Client: The target is a DUF427 domain-containing protein from uncultured Planktomarina sp.

Target sequence: MTNHIKVRALAGAWSIRAAGSVIAETYSALELIECDYDPVIYFPRDDIAMAFMDYTDKMSHCPHKGDARYFSIITKNGPIDNVAWSYESPDADMRQIKDHLAFYPNDKIVIEHV

Starting minibinder: REPSLEELYRAYEELAREPEFREMLESKGASRFVDRALRAAAEGEPGAREDLDFALRVVRQRVRARKAAR

Predicted complex (target, then binder):
């Protein structure tokens, strides 16, 4: 038996900036660690400016986490498409990431430990 | 023709009278974003008026959508 996915609380403040604006800031970020993959940081939905997020048509499925819904960020410079995702009904052992969004690192957003 | 700070505050105040706007700001993320934009514009930070104008246009659109869904 192997448990290859671990979720841990990150210390300190974490933020996300898009087009110069801070769209998320939290002291309650989570790090998801999956063997052979880069760690992924999840932000609590309540700490995100969700008014500036649009659902998209993209969906995906992870056998261990469940179905993911995807989002674009609305910015003054146009949308940043399919840059975030959330498991809104995660499998039971992944309940910690419910009501959290993760973001792809790219050249249009900045994710940083403040 | 960029809006003046007075025009932006008037737009904010009109929008803030809407119950749908107040509901949206119950979220910490949304509230912090709007508060940050207002402060930056009040302090005269470069580009802050354009950022506030953008934010208010998006929020207004969201308020209109919430009204239409009733």
């Amino acid at each position: 038996m192997t448990n290859h996915i671990k979720v841990r609380a990150l210390a300190g403040a974490w933020s996300i900036r898009a087009a110069g604006s801070v769209i998320a800031e939290t002291y309650s970020a989570l790090e998801l660690i999956e063997c052979d993959y880069d760690p992924v940081i999840y932000f609590p939905r309540d700490d995100i400016a969700m008014a500036f997020m649009d659902y998209t048509d993209k969906m995906s499925h992870c056998p261990h986490k469940g179905d993911a819904r995807y989002f674009s960020i609305i910015t003054k410079n146009g949308p940043i498409d399919n840059v975030a995702w959330s498991y809104e009904s995660p499998d039971a052992d992944m309940r910690q990431i419910k009501d959290h969004l993760a973001f792809y690192p790219n050249d249009k957003i900045v994710i940083e430990h403040v | 023709r960029e809006p003046s700070l007075e025009e932006l505050y008037r737009a904010y105040e009109e929008l803030a009278r809407e119950p749908e706007f107040r509901e949206m700001l119950e979220s910490k993320g949304a509230s912090r974003f709007v508060d940050r934009a207002l402060r930056a514009a009040a302090e005269g930070e470069p580009g802050a008026r354009e950022d506030l104008d953008f934010a208010l246009r998006v929020v207004r659109q969201r308020v209109r959508a919430r009204k239409a869904a009733r």

Consultant: All structures and effects on binding here are computational predictions, not measurements.

Client: What happens with Lys28Pro and Val58Phe in the binder?

Consultant: This mutant is predicted to bind more weakly. In helix 3, Pro28 still touches target Asp46 but lacks lysine's salt bridge to Asp47. In helix 4, Phe58 reaches target Ile74 as well as Phe52, while binder Arg62 loses its hydrogen bond to the target's Ala51 backbone. Either mutation could be responsible.

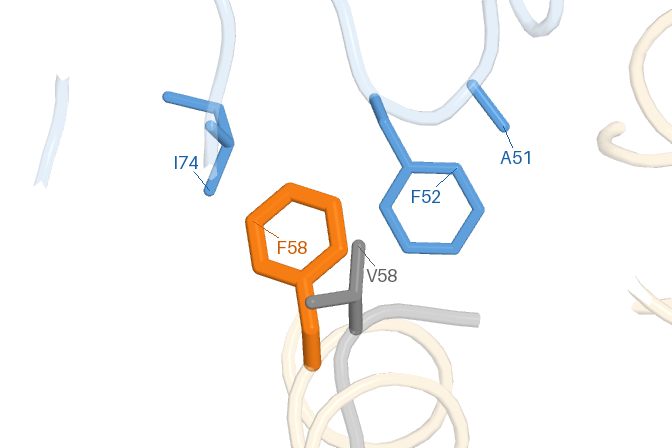
Val58Phe near target Ala51, Phe52 and Ile74, with the old side chain gray, the new one orange and target residues blue. Each close-up shows one of several predicted models, with close polar atoms joined by dashes; a bond that most other predictions lack is treated as absent in the text.

Client: What about Glu2Arg?

Consultant: Predicted affinity is essentially unchanged. Neither residue makes steady target contact from this loop. Binder Arg62 gains a hydrogen bond to the target's Met53 backbone, with no apparent benefit.

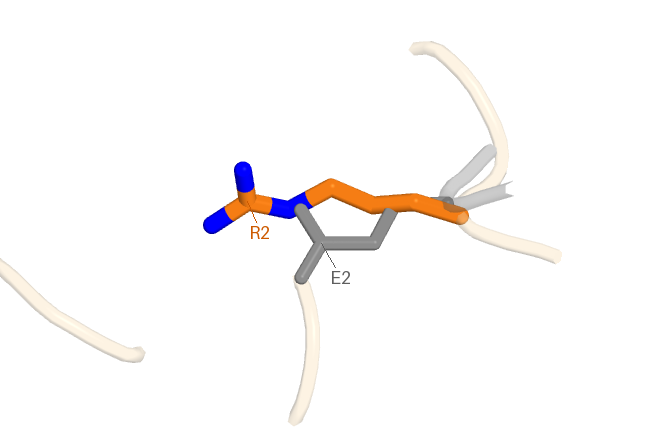
Glu2Arg, with no target residue close enough to draw.

Client: And Glu43Asp?

Consultant: The mutant is predicted to bind about as tightly as the parent sequence. This helix 3 position has no lasting target contact with either acidic side chain.

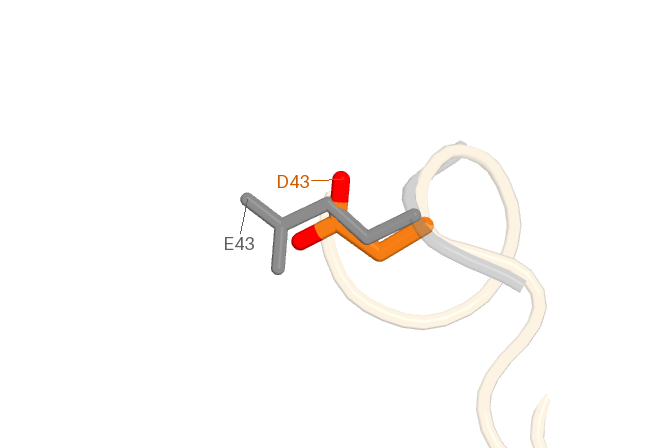
Glu43Asp, with no target residue nearby.

Client: How do Lys28Ile and Arg62Ile fare together?

Consultant: Predicted affinity is far lower, and the binder cannot be placed reliably. Isoleucine can replace neither Lys28's salt bridge to target Asp47 nor Arg62's bonds from helix 4 to target Asp54 and the Ala51 backbone. Losing both positive charges may be costly against this acidic surface.

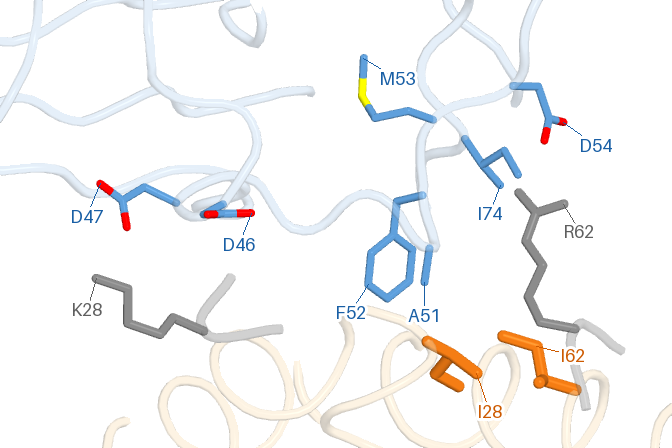
Arg62Ile and Lys28Ile, with target residues including Asp46, Asp47, Ala51 and Asp54.

Client: What do Val59Ala and Arg62Glu do?

Consultant: They make the predicted binding much weaker. In helix 4, Ala59 gives up valine's faint contact with target Phe52. Glu62 rests against target Ala51 without arginine's hydrogen bond or salt bridge, and its negative charge may repel target Asp54. The effects can't be separated.

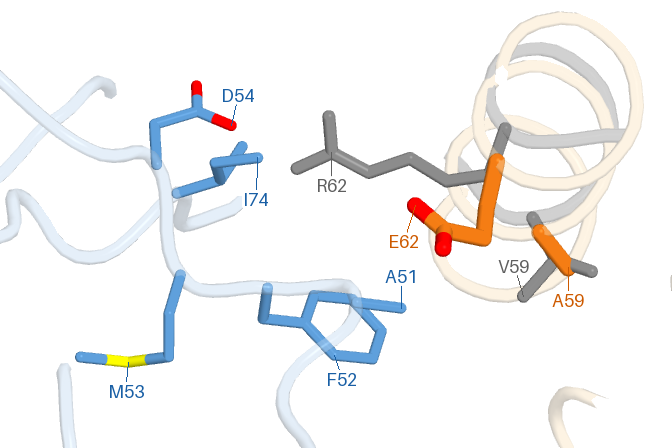
Arg62Glu and Val59Ala near target Ala51, Phe52 and Asp54.

Client: And Ala30Gly, Phe33Trp and Arg62Tyr?

Consultant: This mutant is predicted to bind far more weakly. Phe33, in helix 3, lies against target Ser21, Val22, Ile23, Ala49 and Phe52. Tryptophan keeps only Ala49 and Phe52, perhaps because it is too bulky. Tyr62 touches target Ala51 but loses arginine's polar bonds. Gly30 grazes target Ile48 and Ala49 as alanine does, though it may loosen the helix.

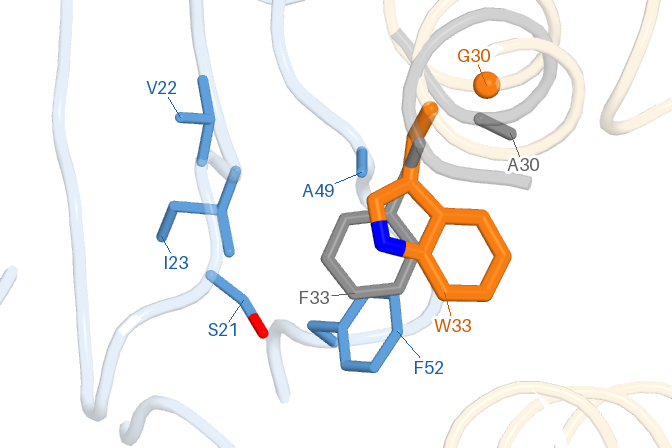
Phe33Trp and Ala30Gly beside target Ser21, Val22, Ile23, Ala49 and Phe52.

Client: What about Arg10Ala?

Consultant: Predicted affinity stays about level. This helix 1 position has no steady target contact before or after, so its charge seems dispensable.

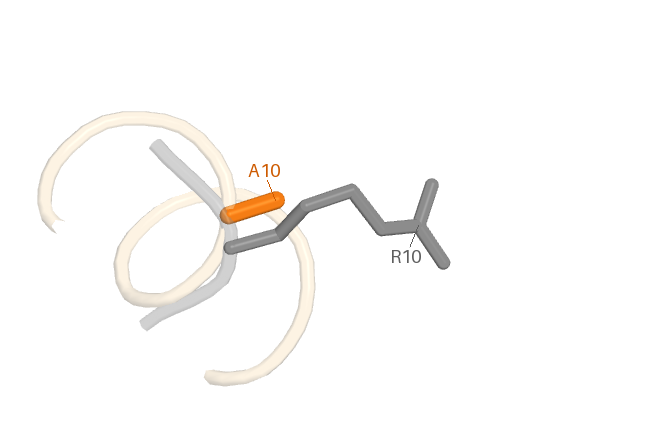
Arg10Ala, with no target residue in range.

Client: How about Phe33Leu, Asp51Tyr and Phe54Met?

Consultant: Much weaker binding is predicted, with no dependable placement on the target. The mutations remove Phe33's ring, binder Asp51's salt bridge to target Lys76, and the Phe54 ring that meets target Phe52, Ile74, Thr75 and Lys76. Helices 3 and 4 both change, so no single mutation can be blamed.

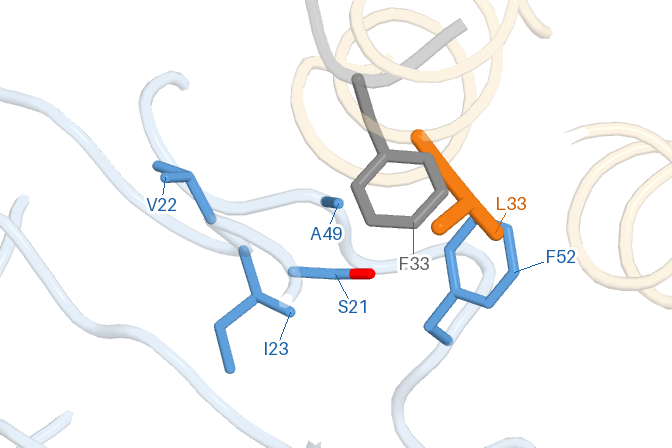
Phe33Leu laid onto the parent sequence's pose, near target Ser21, Val22, Ile23, Ala49 and Phe52.

Client: What happens with Glu26Arg and Lys28Pro?

Consultant: The mutant is predicted to bind more tightly and becomes the parent sequence. Pro28 again touches target Asp46 without the Asp47 salt bridge, but now binder Ser27 hydrogen bonds to the Asp46 backbone. Position 26, in helix 2, has no steady contact either way, though a positive charge may suit the acidic target loop. Since Pro28 also appears in a mutant with lower predicted affinity, proline alone can't be credited.

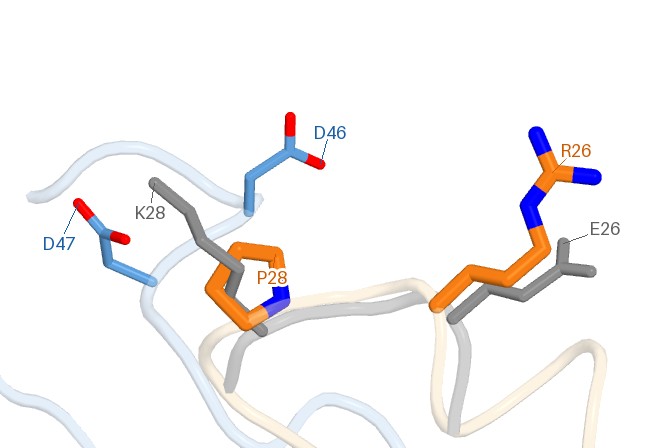
Lys28Pro and Glu26Arg near target Asp46 and Asp47.

Client: And Met24Asn, Arg32Ala and Arg36Lys?

Consultant: Predicted affinity drops sharply. In helix 3, Ala32 loses arginine's salt bridge to target Asp47 and hydrogen bond to the Glu25 backbone. Lys36 keeps the salt bridge to target Glu25 but no longer touches Val22. Asn24, like methionine, only brushes target Ala51. Losing Arg32 is a plausible cause, though it isn't isolated.

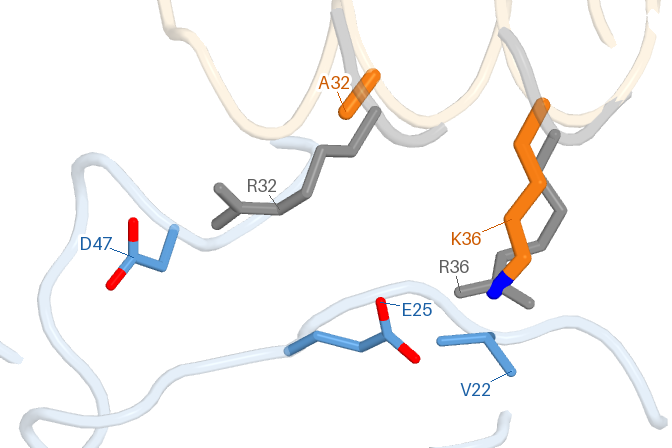
Arg36Lys and Arg32Ala near target Val22, Glu25 and Asp47.

Client: What does Pro28Val do alone?

Consultant: It is predicted to bind more weakly. Val28 trades proline's packing against target Asp46 for a hydrogen bond between their backbones, and binder Arg32 loses its salt bridge to target Asp47. Proline's rigidity may help position the start of helix 3.

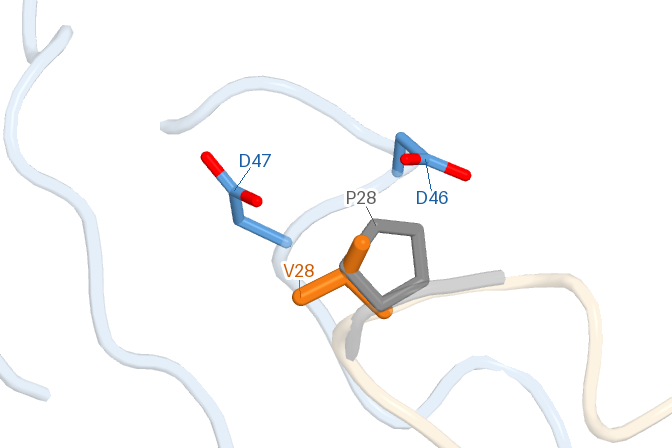
Pro28Val beside target Asp46 and Asp47.

Client: How do Ser27Val, Phe33Ser and Phe54Ile fare?

Consultant: Predicted affinity is much lower, and no trustworthy binding arrangement emerges. Valine lacks the hydroxyl that loop residue Ser27 can offer the target's Asp46 backbone. Small, polar Ser33 probably leaves the hydrophobic patch around target Val22 and Ile23 uncovered, and Ile54 removes the ring beside target Thr75. Their separate contributions are unknown.

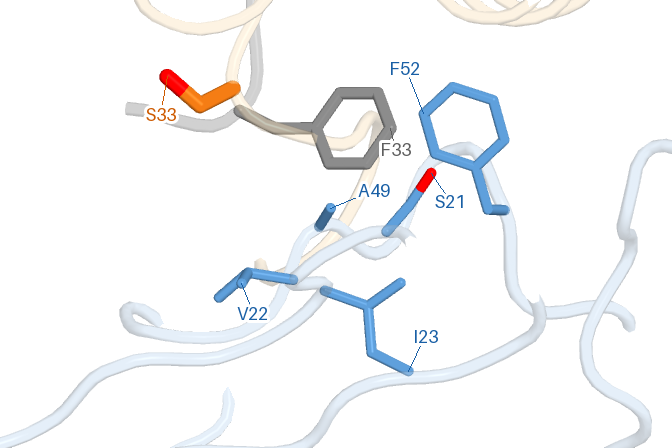
Phe33Ser laid onto the parent sequence's pose, near target Ser21, Val22, Ile23, Ala49 and Phe52.

Client: What about Val59Leu?

Consultant: Tighter binding is predicted, so this becomes the parent sequence. Valine only skims target Phe52, whereas the longer leucine settles against it. Binder Phe54 loses touch with that ring, but the new hydrophobic contact appears to outweigh the loss.

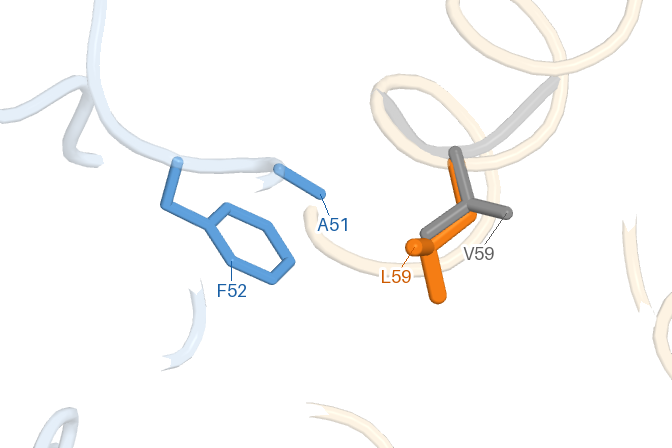
Val59Leu near target Ala51 and Phe52.

Client: And Ala30Leu, Phe54Leu and Ala55Arg?

Consultant: Predicted affinity is higher, and all three pass into the parent sequence. Leu30 presses against target Ala51 and Phe52, where alanine only grazed Ile48 and Ala49. Arg55 keeps alanine's contact with target Phe52 and adds a hydrogen bond to the Ile74 backbone. Leu54 retains target Thr75 and Lys76 but leaves Ile74, which binder Val58 now touches. Binder Asp51 loses its salt bridge to target Lys76. Fuller coverage of Phe52 may explain the gain, but the credit belongs to the combination.

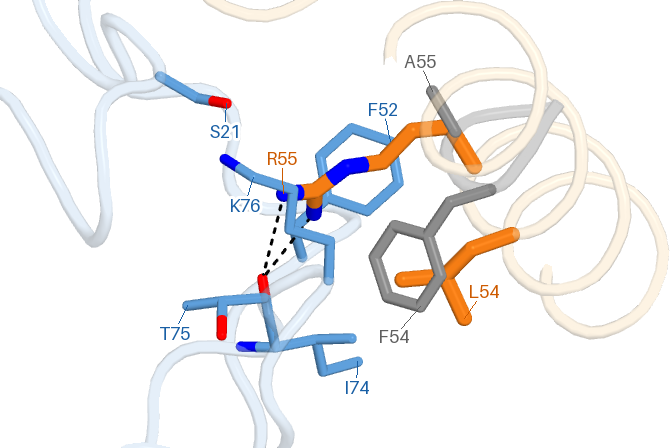
Phe54Leu and Ala55Arg near target Phe52, Ile74, Thr75 and Lys76.

Client: What happens with Pro28Val, Leu30Asp and Arg62His?

Consultant: This mutant is predicted to bind much more weakly. Val28 touches target Met50 instead of Asp46. Asp30 hydrogen bonds to the target's Met50 and Ala51 backbones but leaves Phe52, as does binder Phe33. His62 keeps the hydrogen bond to target Ala51 without the Asp54 salt bridge. The new polar bonds apparently don't make up for these losses.

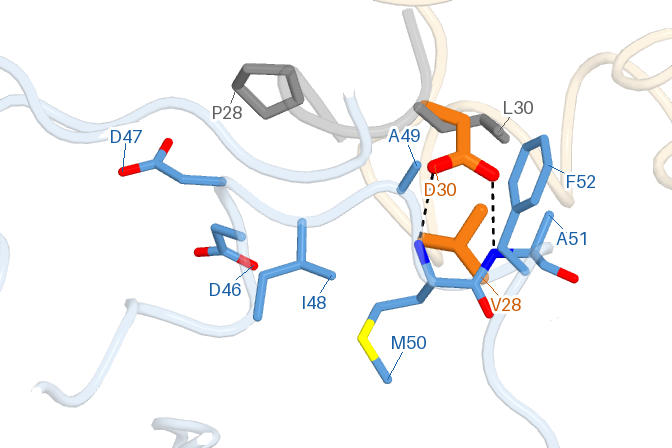
Leu30Asp and Pro28Val beside the target stretch from Asp46 to Phe52.

Client: How about Leu30Lys and Leu54Glu?

Consultant: Predicted affinity falls steeply. The binder shifts, with Lys30 meeting target Met50 instead of Ala51 and Phe52. Glu54 forms a salt bridge with target Lys76 but leaves Thr75, and binder Ser27, Pro28 and Gly29 all lose their hold on target Asp46. Both mutants with a charge at position 30 lose its Phe52 contact, suggesting a hydrophobic preference, though neither isolates it.

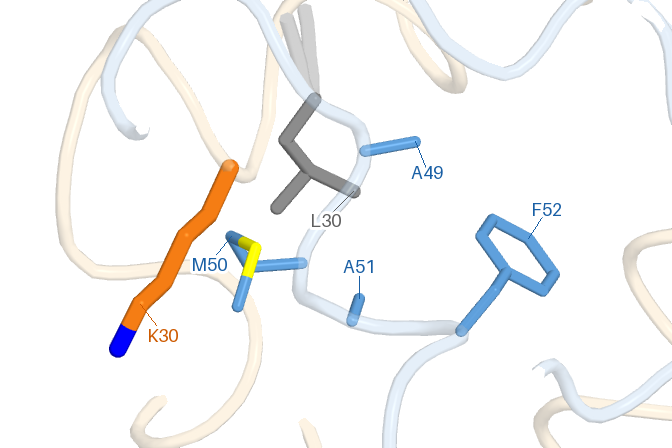
Leu30Lys near target Ala49, Met50, Ala51 and Phe52.

Client: And Met24Leu?

Consultant: There is little change in predicted affinity, so the parent sequence stays. Leucine drops methionine's slight contact with target Ala51, while binder Leu30 picks up target Ala49. This helix 2 position seems peripheral.

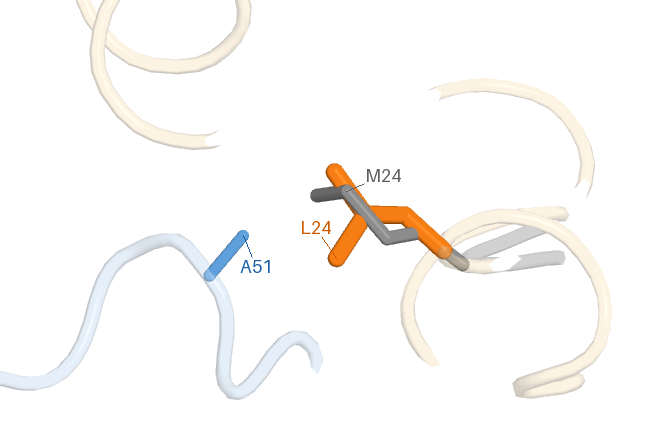
Met24Leu near target Ala51.

Client: What do Asp51Pro and Arg55Lys do?

Consultant: The mutant is predicted to bind far more weakly, and its position on the target is uncertain. Binder Asp51 only brushes target Ser21 and Lys76, but proline could distort helix 4. Lysine keeps the charge at position 55, yet may not reproduce arginine's contact with target Phe52 and hydrogen bond to the Ile74 backbone. Either could matter.

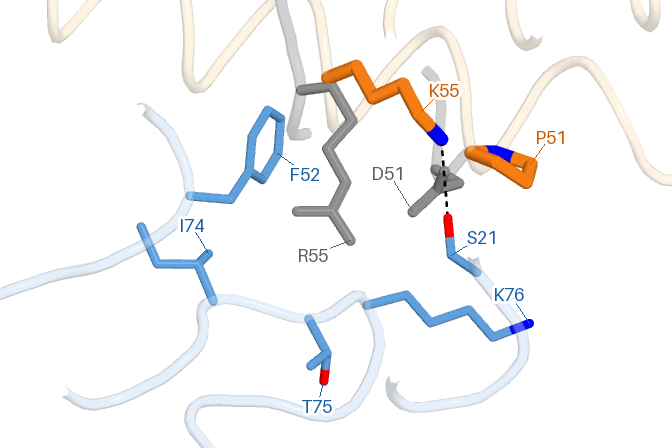
Arg55Lys and Asp51Pro near target Ser21, Phe52, Ile74, Thr75 and Lys76.

Client: Which design comes out best?

Consultant: The one carrying Glu26Arg, Lys28Pro, Ala30Leu, Phe54Leu, Ala55Arg and Val59Leu. It is predicted to bind far more tightly than the starting minibinder, with a confidently modelled interface.

Final sequence: REPSLEELYRAYEELAREPEFREMLRSPGLSRFVDRALRAAAEGEPGAREDLDLRLRVLRQRVRARKAAR

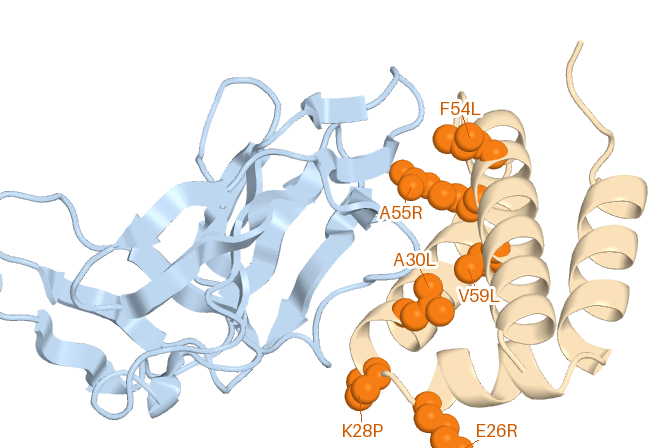
The final complex, with the target pale blue, the binder pale orange and side chains that differ from the start as orange spheres.

Client: What does this target want from a binder?

Consultant: The predictions favor hydrophobic cover around target Phe52, supplied by binder Leu30, Phe33, Val58 and Leu59. Phe33 also spans target Ser21 to Ile23, and Leu54 sits against target Thr75 and Lys76.

Around that core, they favor arginines: binder Arg32 and Arg36 for target Asp47 and Glu25, Arg62 for target Asp54, and Arg55 for the target's Ile74 backbone. Binder Ser27, Pro28 and Gly29 hold target Asp46, with proline preferred over valine. The mutations at binder positions 2, 10 and 43, and leucine at 24, make little difference.

The predictions argue against replacing Phe33 or those arginines, putting a charge at binder position 30 or 54, and placing proline at 51. Those warnings come from combined mutations, so each is less certain than the single-mutation evidence for Pro28 and Leu59.